The starting design was a 66-residue minibinder aimed at the archaeal large ribosomal subunit protein eL18. Every structure and binding outcome described here was computed, not measured.

Target sequence: MDAKADPTNPVLRETIEFLKEQDAPIWNEVAENLGKVNRQRPEVNLSDLERVAEDGETVIIPGKVLGSGRLTKELDVAAFKASTGAREQIEEDGEFMFIRDLVEENPEGSKVRIVK

Starting binder sequence: QRVRMSIQIFQDDKGDYEVQAYVRYYIDPKGRRSLSFSFDASKSVSLEEVRRIAELVLERLVKLLQ

The predicted pose of the binder on its target:
Amino acid sequence: MDAKADPTNPVLRETIEFLKEQDAPIWNEVAENLGKVNRQRPEVNLSDLERVAEDGETVIIPGKVLGSGRLTKELDVAAFKASTGAREQIEEDGEFMFIRDLVEENPEGSKVRIVK
Amino acid sequence: QRVRMSIQIFQDDKGDYEVQAYVRYYIDPKGRRSLSFSFDASKSVSLEEVRRIAELVLERLVKLLQ
Repeated sequence: MDAKADPTNPVLRETIEFLKEQDAPIWNEVAENLGKVNRQRPEVNLSDLERVAEDGETVIIPGKVLGSGRLTKELDVAAFKASTGAREQIEEDGEFMFIRDLVEENPEGSKVRIVK
Repeated sequence: QRVRMSIQIFQDDKGDYEVQAYVRYYIDPKGRRSLSFSFDASKSVSLEEVRRIAELVLERLVKLLQ
């Protein structure tokens, strides 16, 4: 028996419910990805962001952003969770936010890109 | 001067809490300062108590840095 596999997380549940209440379709897509089982939930490294994101973009990761690699681009990044290293690198030139923060700032999801 | 504060509390695989919090100050047209912290708390502590502790720590650190 592995009681540690994917315990119910009240913050995750609240975030998903919040996202589903929003009008813009992007938030429902974020909620669907965030609602996956733990091992299927996205984990994105800074090197992945450097490769795929364009300078000046706003990206949302429906999962965790990890600090592996280098981020030299100016990005506003929202994620459910971030490692300390990832947050520190993002904050060098851009801004890190939790998902609720981004939705409250940009409820229409204009020019927000999902990276998973 | 604009300040943003956010606290998010997570539950790990063992059921214990992890707190991540930040405050961001916007000081001038281009200036920005950030304060962030994280800590763990036992699952035996209530979520209400964990949140209250995180809020107190944020408030205290902000006062010390001003």

The binder faced the target with three strands. On the first, Ser6 and Gln8 lay against target Phe98, and Phe10 against target Phe80 and Lys81. On the second, Glu18 paired with target Lys81, Tyr22 reached target Phe98 and Asp101, and Arg24 paired with target Glu91 and Glu95. The third offered hydrogen bonds, including Ser34 to target Glu91 and Ser36 to target Arg87. This design was the first reference, the one against which swaps were judged until a variant improved on it.

## Round 1: D12L and E18Q

Binder Asp12 grazed target Pro7, while binder Glu18 formed a salt bridge with target Lys81. The variant was predicted to bind about as tightly as the reference, which was kept. Neither new residue held a steady contact, and the binder shifted, bringing its Ile9 against target Val11. The salt bridge may have been dispensable, or the new contacts may have offset its loss.

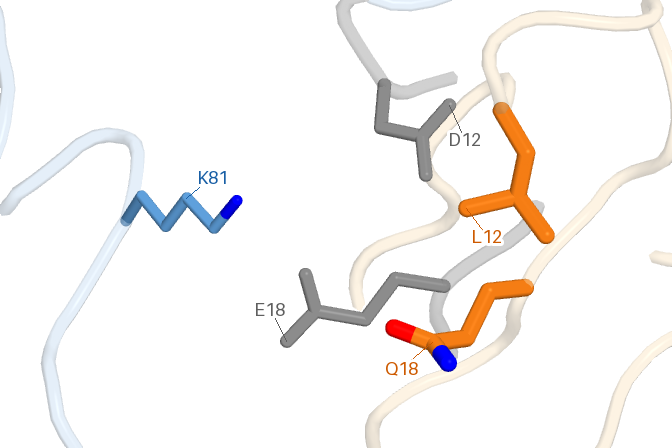
E18Q and D12L with target Lys81, showing old side chains in gray, new ones in orange and target residues in blue. Each close-up shows one of several predicted models, with close polar atoms joined by dashes; the text counts only contacts that most of the models share.

## Round 2: S6V and Q8V, with R24N

Binder Ser6 hydrogen-bonded to target Asp101, Gln8 to the backbone of target Phe80, and Arg24 paired with target Glu91 and Glu95. The swaps yielded a binder expected to grip less firmly, so the reference stood. No reliable placement emerged. Valine has no side-chain hydrogen bonds to offer and asparagine is short and uncharged, so any of the three could have contributed.

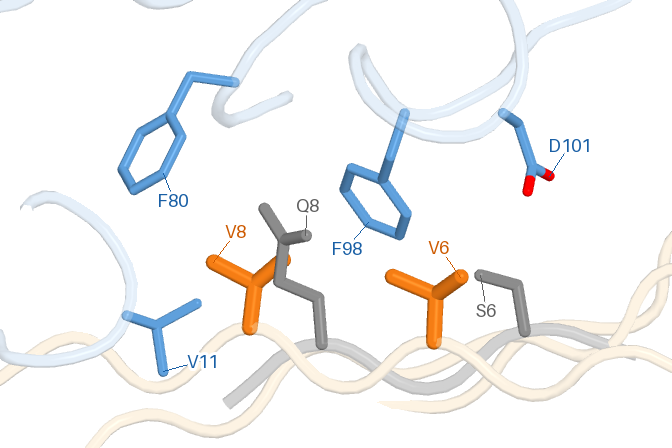
Q8V and S6V with target Val11, Phe80, Phe98 and Asp101.

## Round 3: Y22A and R24E

On the binder's second strand, Tyr22 touched target Phe98 and Asp101, and Arg24 faced target Glu91 and Glu95. The change seemed to hurt predicted binding and was dropped. The complex could not be modelled with confidence. Glutamate plausibly repelled the target's acids, though alanine also offered little to cover the target's Phe98.

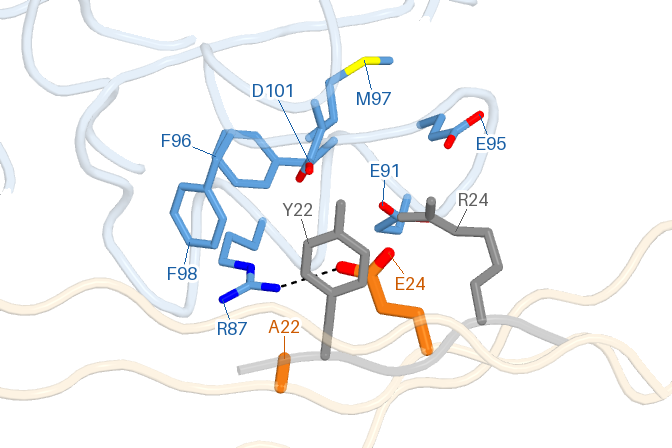
R24E and Y22A with target Arg87, Glu91, Glu95, Phe96, Met97, Phe98 and Asp101.

## Round 4: R2N, F10Y and D28S

Binder Arg2 and Asp28 sat in loops without lasting target contacts, while Phe10 rested against target Phe80 and Lys81. These swaps probably improved binding, by the prediction, and the variant became the reference. Tyr10 kept the ring's packing and added a hydrogen bond to the backbone of target Phe80. That bond was a likely source of the gain, although the loop swaps, which made no contacts, were not tested separately.

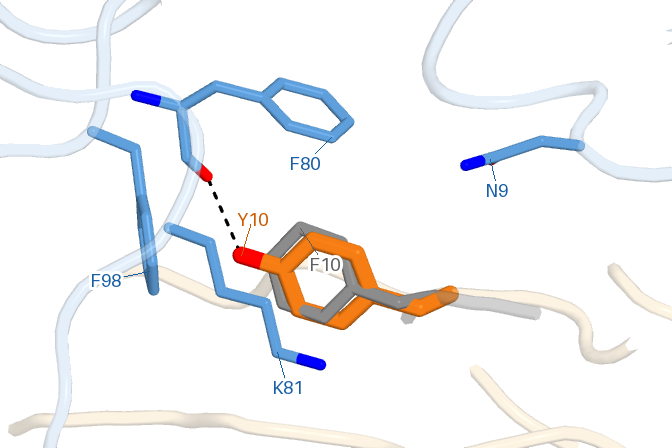
F10Y with target Asn9, Phe80, Lys81 and Phe98.

## Round 5: D13G and E18L

Binder Asp13, in a loop, brushed target Thr8, and binder Glu18 paired with target Lys81. The variant was predicted to bind far less tightly and was discarded, its position on the target uncertain. Since round 1 had tolerated losing the salt bridge, a greasy leucine beside the lysine or a looser loop seemed likelier explanations.

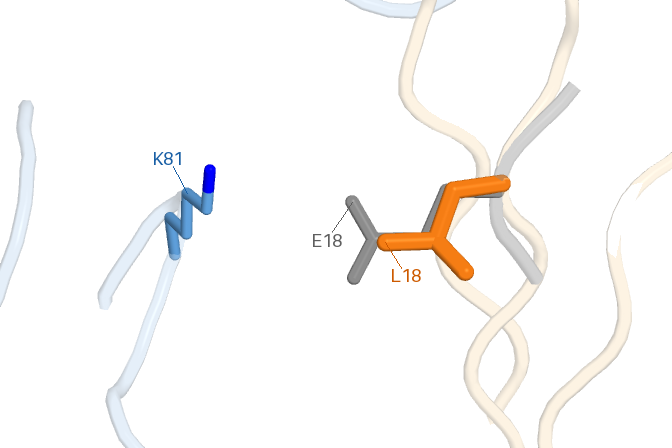
E18L with target Lys81.

## Round 6: Q11I and Q20I

Binder Gln11 lay against target Pro10, and binder Gln20 hydrogen-bonded to target Arg87. Two isoleucines gave a binder with a much weaker predicted grip, and the reference stayed. No dependable pose was found. In this setting, the new side chains may have been unable to make up for the glutamines' contacts.

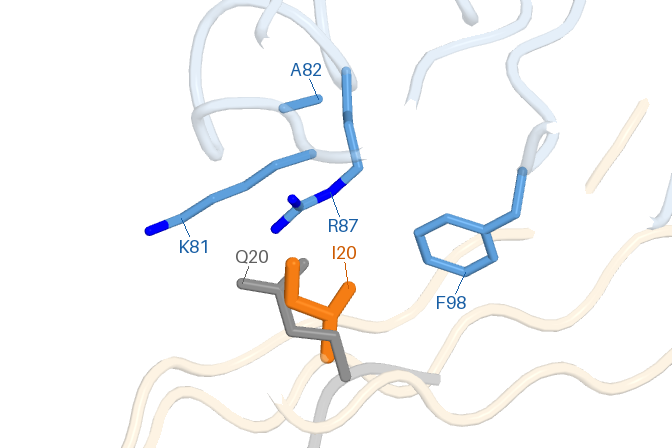
Q20I with target Lys81, Ala82, Arg87 and Phe98.

## Round 7: Q11I and L35R

Binder Gln11 again started against target Pro10, while Leu35, on the third strand, had no stable target contact. The change appeared to hurt modelled binding badly and was not kept. With no trustworthy pose, the cause stayed unclear. Q11I was shared with round 6, but arginine at 35 could also have disturbed the binder.

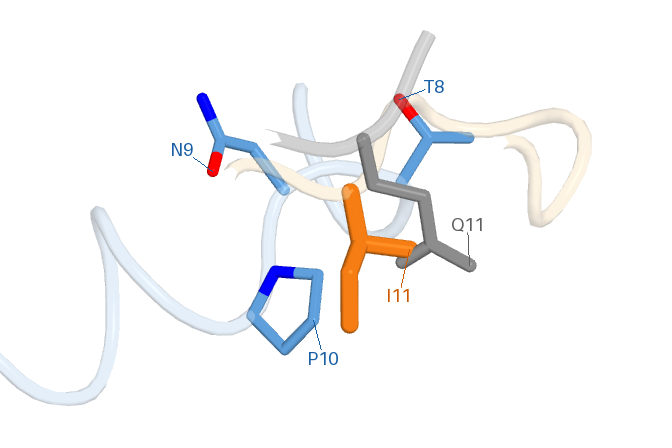
Q11I, overlaid on the reference's pose, with target Thr8, Asn9 and Pro10.

## Round 8: Y22V and I53R

Binder Tyr22 covered target Phe96, Met97 and Phe98 and hydrogen-bonded to target Asp101. Ile53, in the binder's helix, made no steady contact. The pair was predicted to improve binding greatly, and this variant became the reference.

Val22 still touched target Phe96 and Phe98, while Arg53 stayed off the interface. The binder shifted: its Gln20 settled against target Arg87, its Arg24 against target Met97, and its Gln11 left target Pro10 for a backbone hydrogen bond with target Thr8. The smaller valine probably let the strands sit better, though I53R may have contributed.

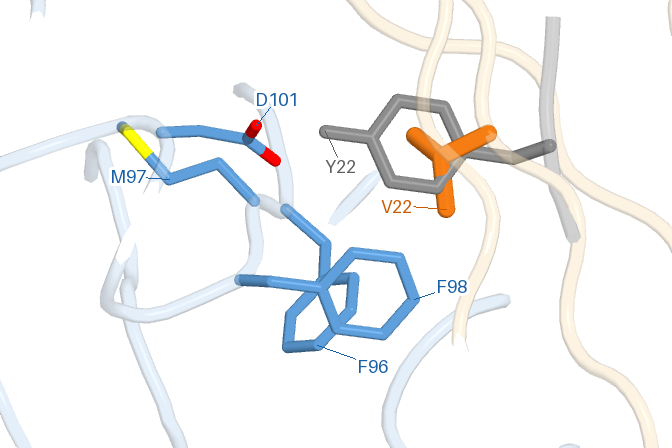
Y22V with target Phe96, Met97, Phe98 and Asp101.

## Round 9: R24S and S34K

Binder Arg24 now paired with target Glu95 and Glu105, and binder Ser34 hydrogen-bonded to target Glu91 and the backbone of target Phe96. The variant was expected to bind far less tightly than the reference and was set aside. It could not be placed reliably. Serine could not supply arginine's charge or reach, and lysine, despite the nearby acids, may have been too large for the serine's niche.

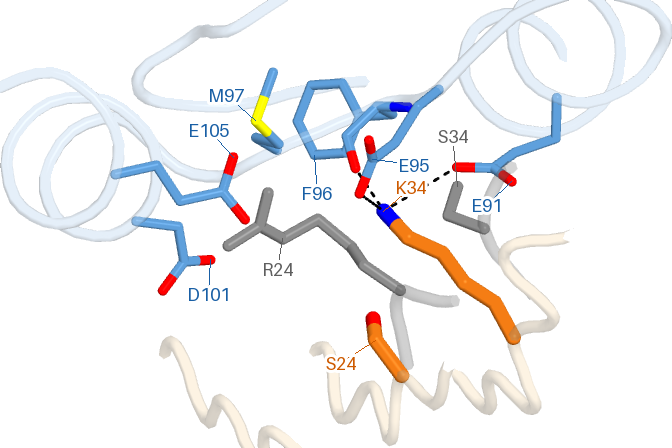
S34K and R24S with target Glu91, Glu95, Phe96, Met97, Asp101 and Glu105.

## Round 10: Q11I and Q20I

The swaps of round 6 returned on the newer reference. Here binder Gln11 bonded through its backbone to target Thr8, while Gln20 hydrogen-bonded to target Ala82 and Arg87 and leaned on target Arg87 and Phe98. The resulting binder had a firmer predicted grip and became the reference.

Ile20 kept the packing without the hydrogen bonds, Ile11 only skimmed target Asn9 and Pro10, and binder Arg4 came to rest against target Glu105. The pose adopted in round 8 may have made position 20 suit a nonpolar side chain. The same swaps had thus fared oppositely on two backgrounds.

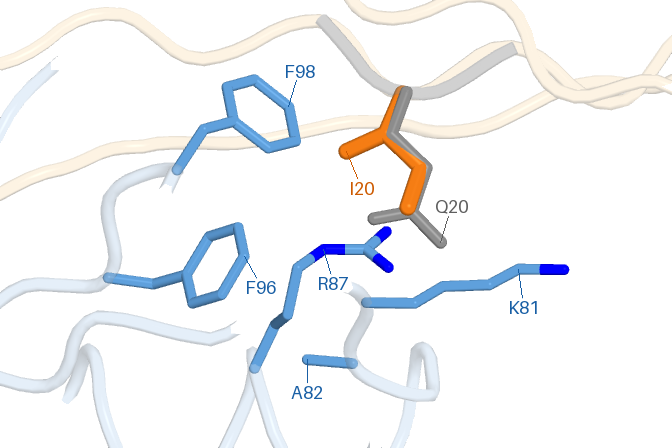
Q20I with target Lys81, Ala82, Arg87, Phe96 and Phe98.

## Round 11: R4K, L35R and V57Q

Binder Arg4 formed a salt bridge with target Glu105, Leu35 grazed target Glu91, and Val57 lay away from the interface in the helix. The change seemed to do nothing to predicted binding, so the reference remained. Lys4 lost the contact, Arg35 still only grazed the target, and Gln57 stayed clear. The Arg4 salt bridge therefore looked optional.

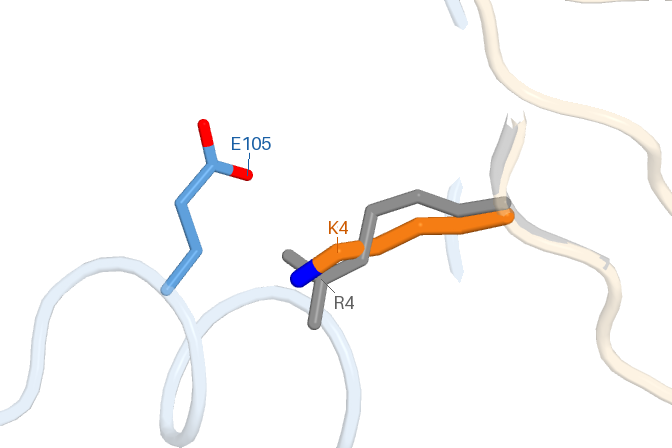
R4K with target Glu105.

## Round 12: R4Q and R24H

Both binder arginines paired with target Glu105, and Arg24 also reached target Glu95 and Met97. The swaps probably impaired binding, as modelled, and were dropped. Gln4 made no lasting contact. His24 stayed against target Met97 and hydrogen-bonded to target Glu95 and the Phe96 backbone, but formed no salt bridge. Given round 11, lost charge at 24 was the likelier cause, although lysine had preserved the charge at 4 and glutamine did not.

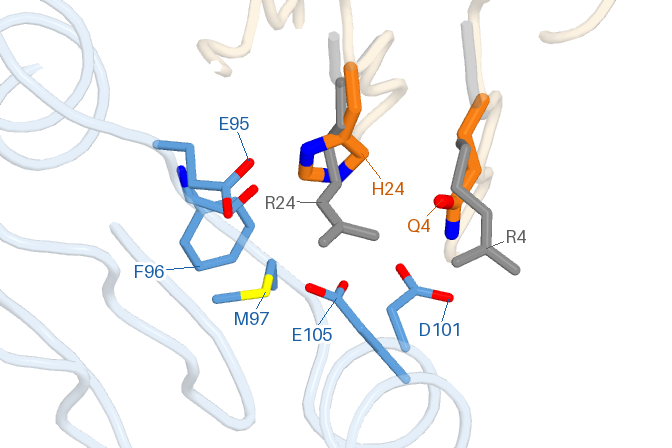
R24H and R4Q with target Glu95, Phe96, Met97, Asp101 and Glu105.

## Round 13: Q8G, I20Y and K30R

Binder Gln8 lay against target Val11 and Phe98, Ile20 against target Arg87 and Phe98, and Lys30 just reached target Glu74. The variant was predicted to bind much less tightly and was rejected. Gly8 scarcely met target Phe98, Tyr20 kept isoleucine's partners, and Arg30 lost touch. The binder shifted, pulling its Val22 off the target's phenylalanines. A gap at 8 or excess bulk at 20 could have unseated it.

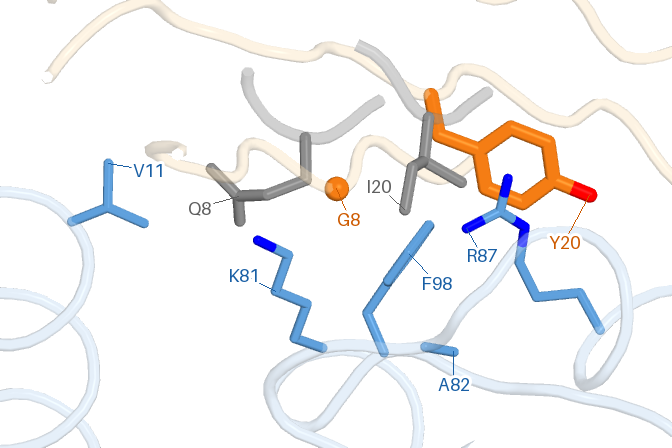
I20Y and Q8G with target Val11, Lys81, Ala82, Arg87 and Phe98.

## Round 14: E18N, R24F and R33L

Binder Glu18 paired with target Lys81, Arg24 with target Glu95 and Glu105, and Arg33 with target Glu74. The swaps produced a binder expected to grip far less firmly, leaving the reference in place. No convincing pose emerged. Setting nonpolar side chains where arginines had met target acids was the probable cost.

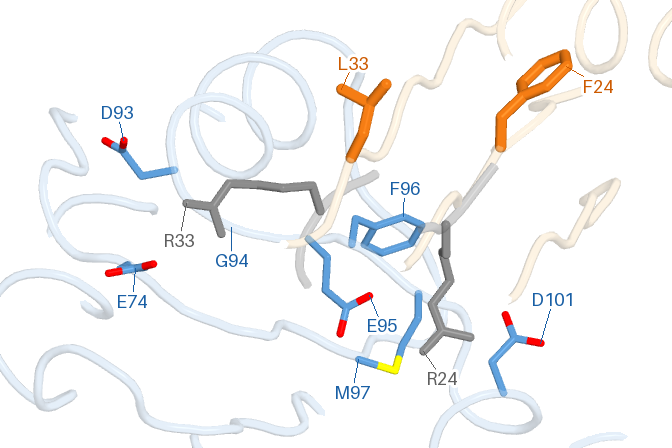
R33L and R24F, overlaid on the reference's pose, with target Glu74, Asp93, Gly94, Glu95, Phe96, Met97 and Asp101.

## Round 15: V22Y and K30Y

Binder Val22 nestled against target Phe96 and Phe98, and Lys30 brushed target Glu74. The change seemed to hurt predicted binding severely and was not carried forward. The binder's placement was uncertain. Restoring tyrosine at 22 may have undone the fit gained in round 8, though K30Y could not be excluded.

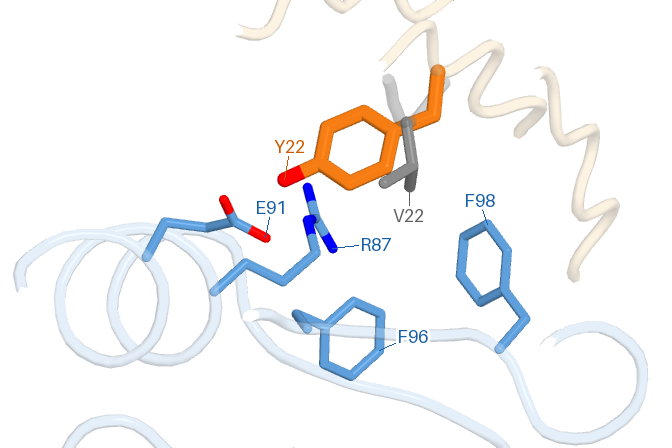
V22Y with target Arg87, Glu91, Phe96 and Phe98.

## Round 16: K30W and S36N

Binder Lys30 lightly touched target Glu74, while binder Ser36 hydrogen-bonded to target Arg87 and Glu91. The pair was predicted to impair binding greatly, and the reference held. No secure pose was obtained. Asparagine may have been too large for the serine's site, but this was also another variant with an aromatic ring at 30.

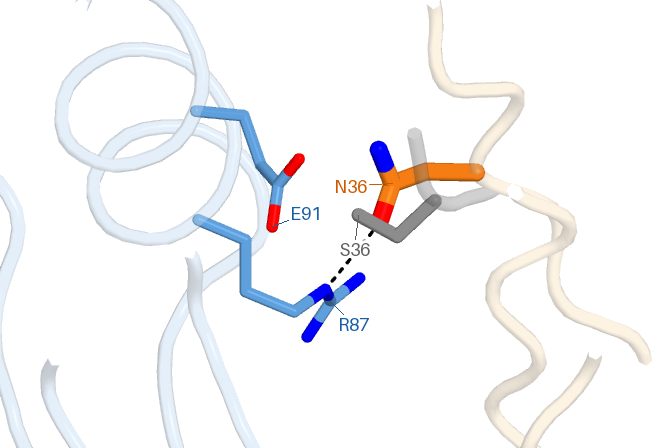
S36N with target Arg87 and Glu91.

## Round 17: V22Y, R32V and S36Y

Binder Val22 touched target Phe96 and Phe98, Arg32 paired with target Glu95 and Glu105, and Ser36 bonded to target Arg87 and Glu91. The variant was predicted to bind far less tightly and was not kept. Tyr22 regained its bond to target Asp101, Val32 hardly reached target Glu95, and Tyr36 lay against the serine's former partners. The binder shifted, parting its Ile20 from target Arg87. Added bulk and lost charge probably outweighed the recovered bond.

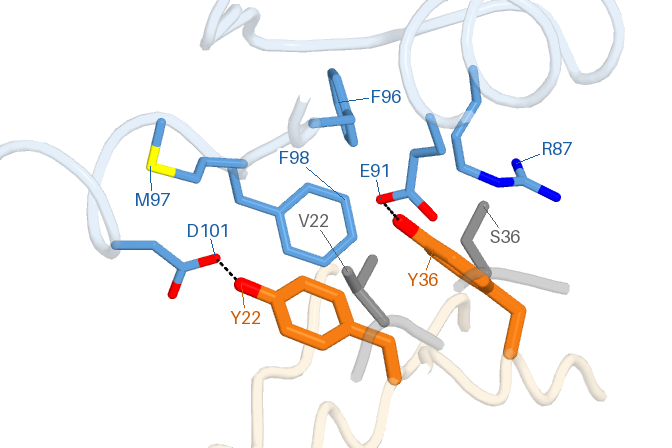
S36Y and V22Y with target Arg87, Glu91, Phe96, Met97, Phe98 and Asp101.

## The resulting design

The best design came from round 10 and carried R2N, F10Y, Q11I, Q20I, Y22V, D28S and I53R. It was predicted to bind far better than the start, with a confidently modelled interface.

Final binder sequence: QNVRMSIQIYIDDKGDYEVIAVVRYYISPKGRRSLSFSFDASKSVSLEEVRRRAELVLERLVKLLQ

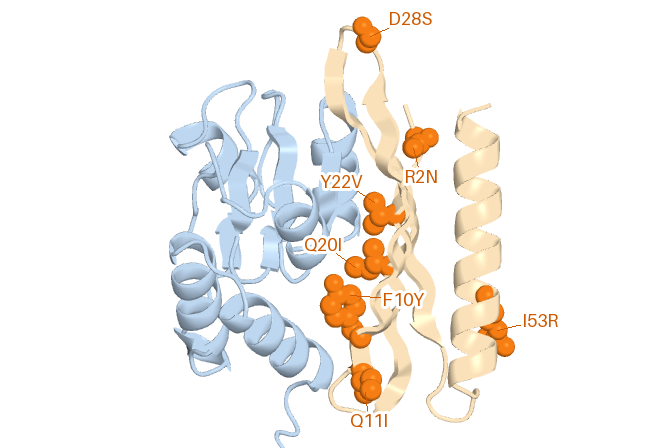
The whole final complex, with the target pale blue, the binder pale orange and side chains that differ from the start as orange spheres.

## What the target wants

Swaps always came in groups, so the preferences at single positions were inferred. The predictions favored compact nonpolar side chains over target Phe96 and Phe98: valine at binder position 22 and, once that was present, isoleucine at 20. Binder Ser6 and Gln8 completed the cover of target Phe98, and Tyr10 combined packing with a hydrogen bond to the target's Phe80 backbone.

Near the target's acids, the predictions favored arginine. Every variant replacing binder Arg24 fared worse, as did those replacing Arg32 or Arg33, whereas the salt bridges of binder Arg4 and Glu18 could each be lost in some settings. Small, polar serines at binder positions 34 and 36 suited target Glu91 and Arg87.

The predictions argued against aromatic bulk at binder positions 20, 22 and 30, larger side chains at 34 and 36, stripping down Gln8, and removing positive charge opposite target Glu95 and Glu105.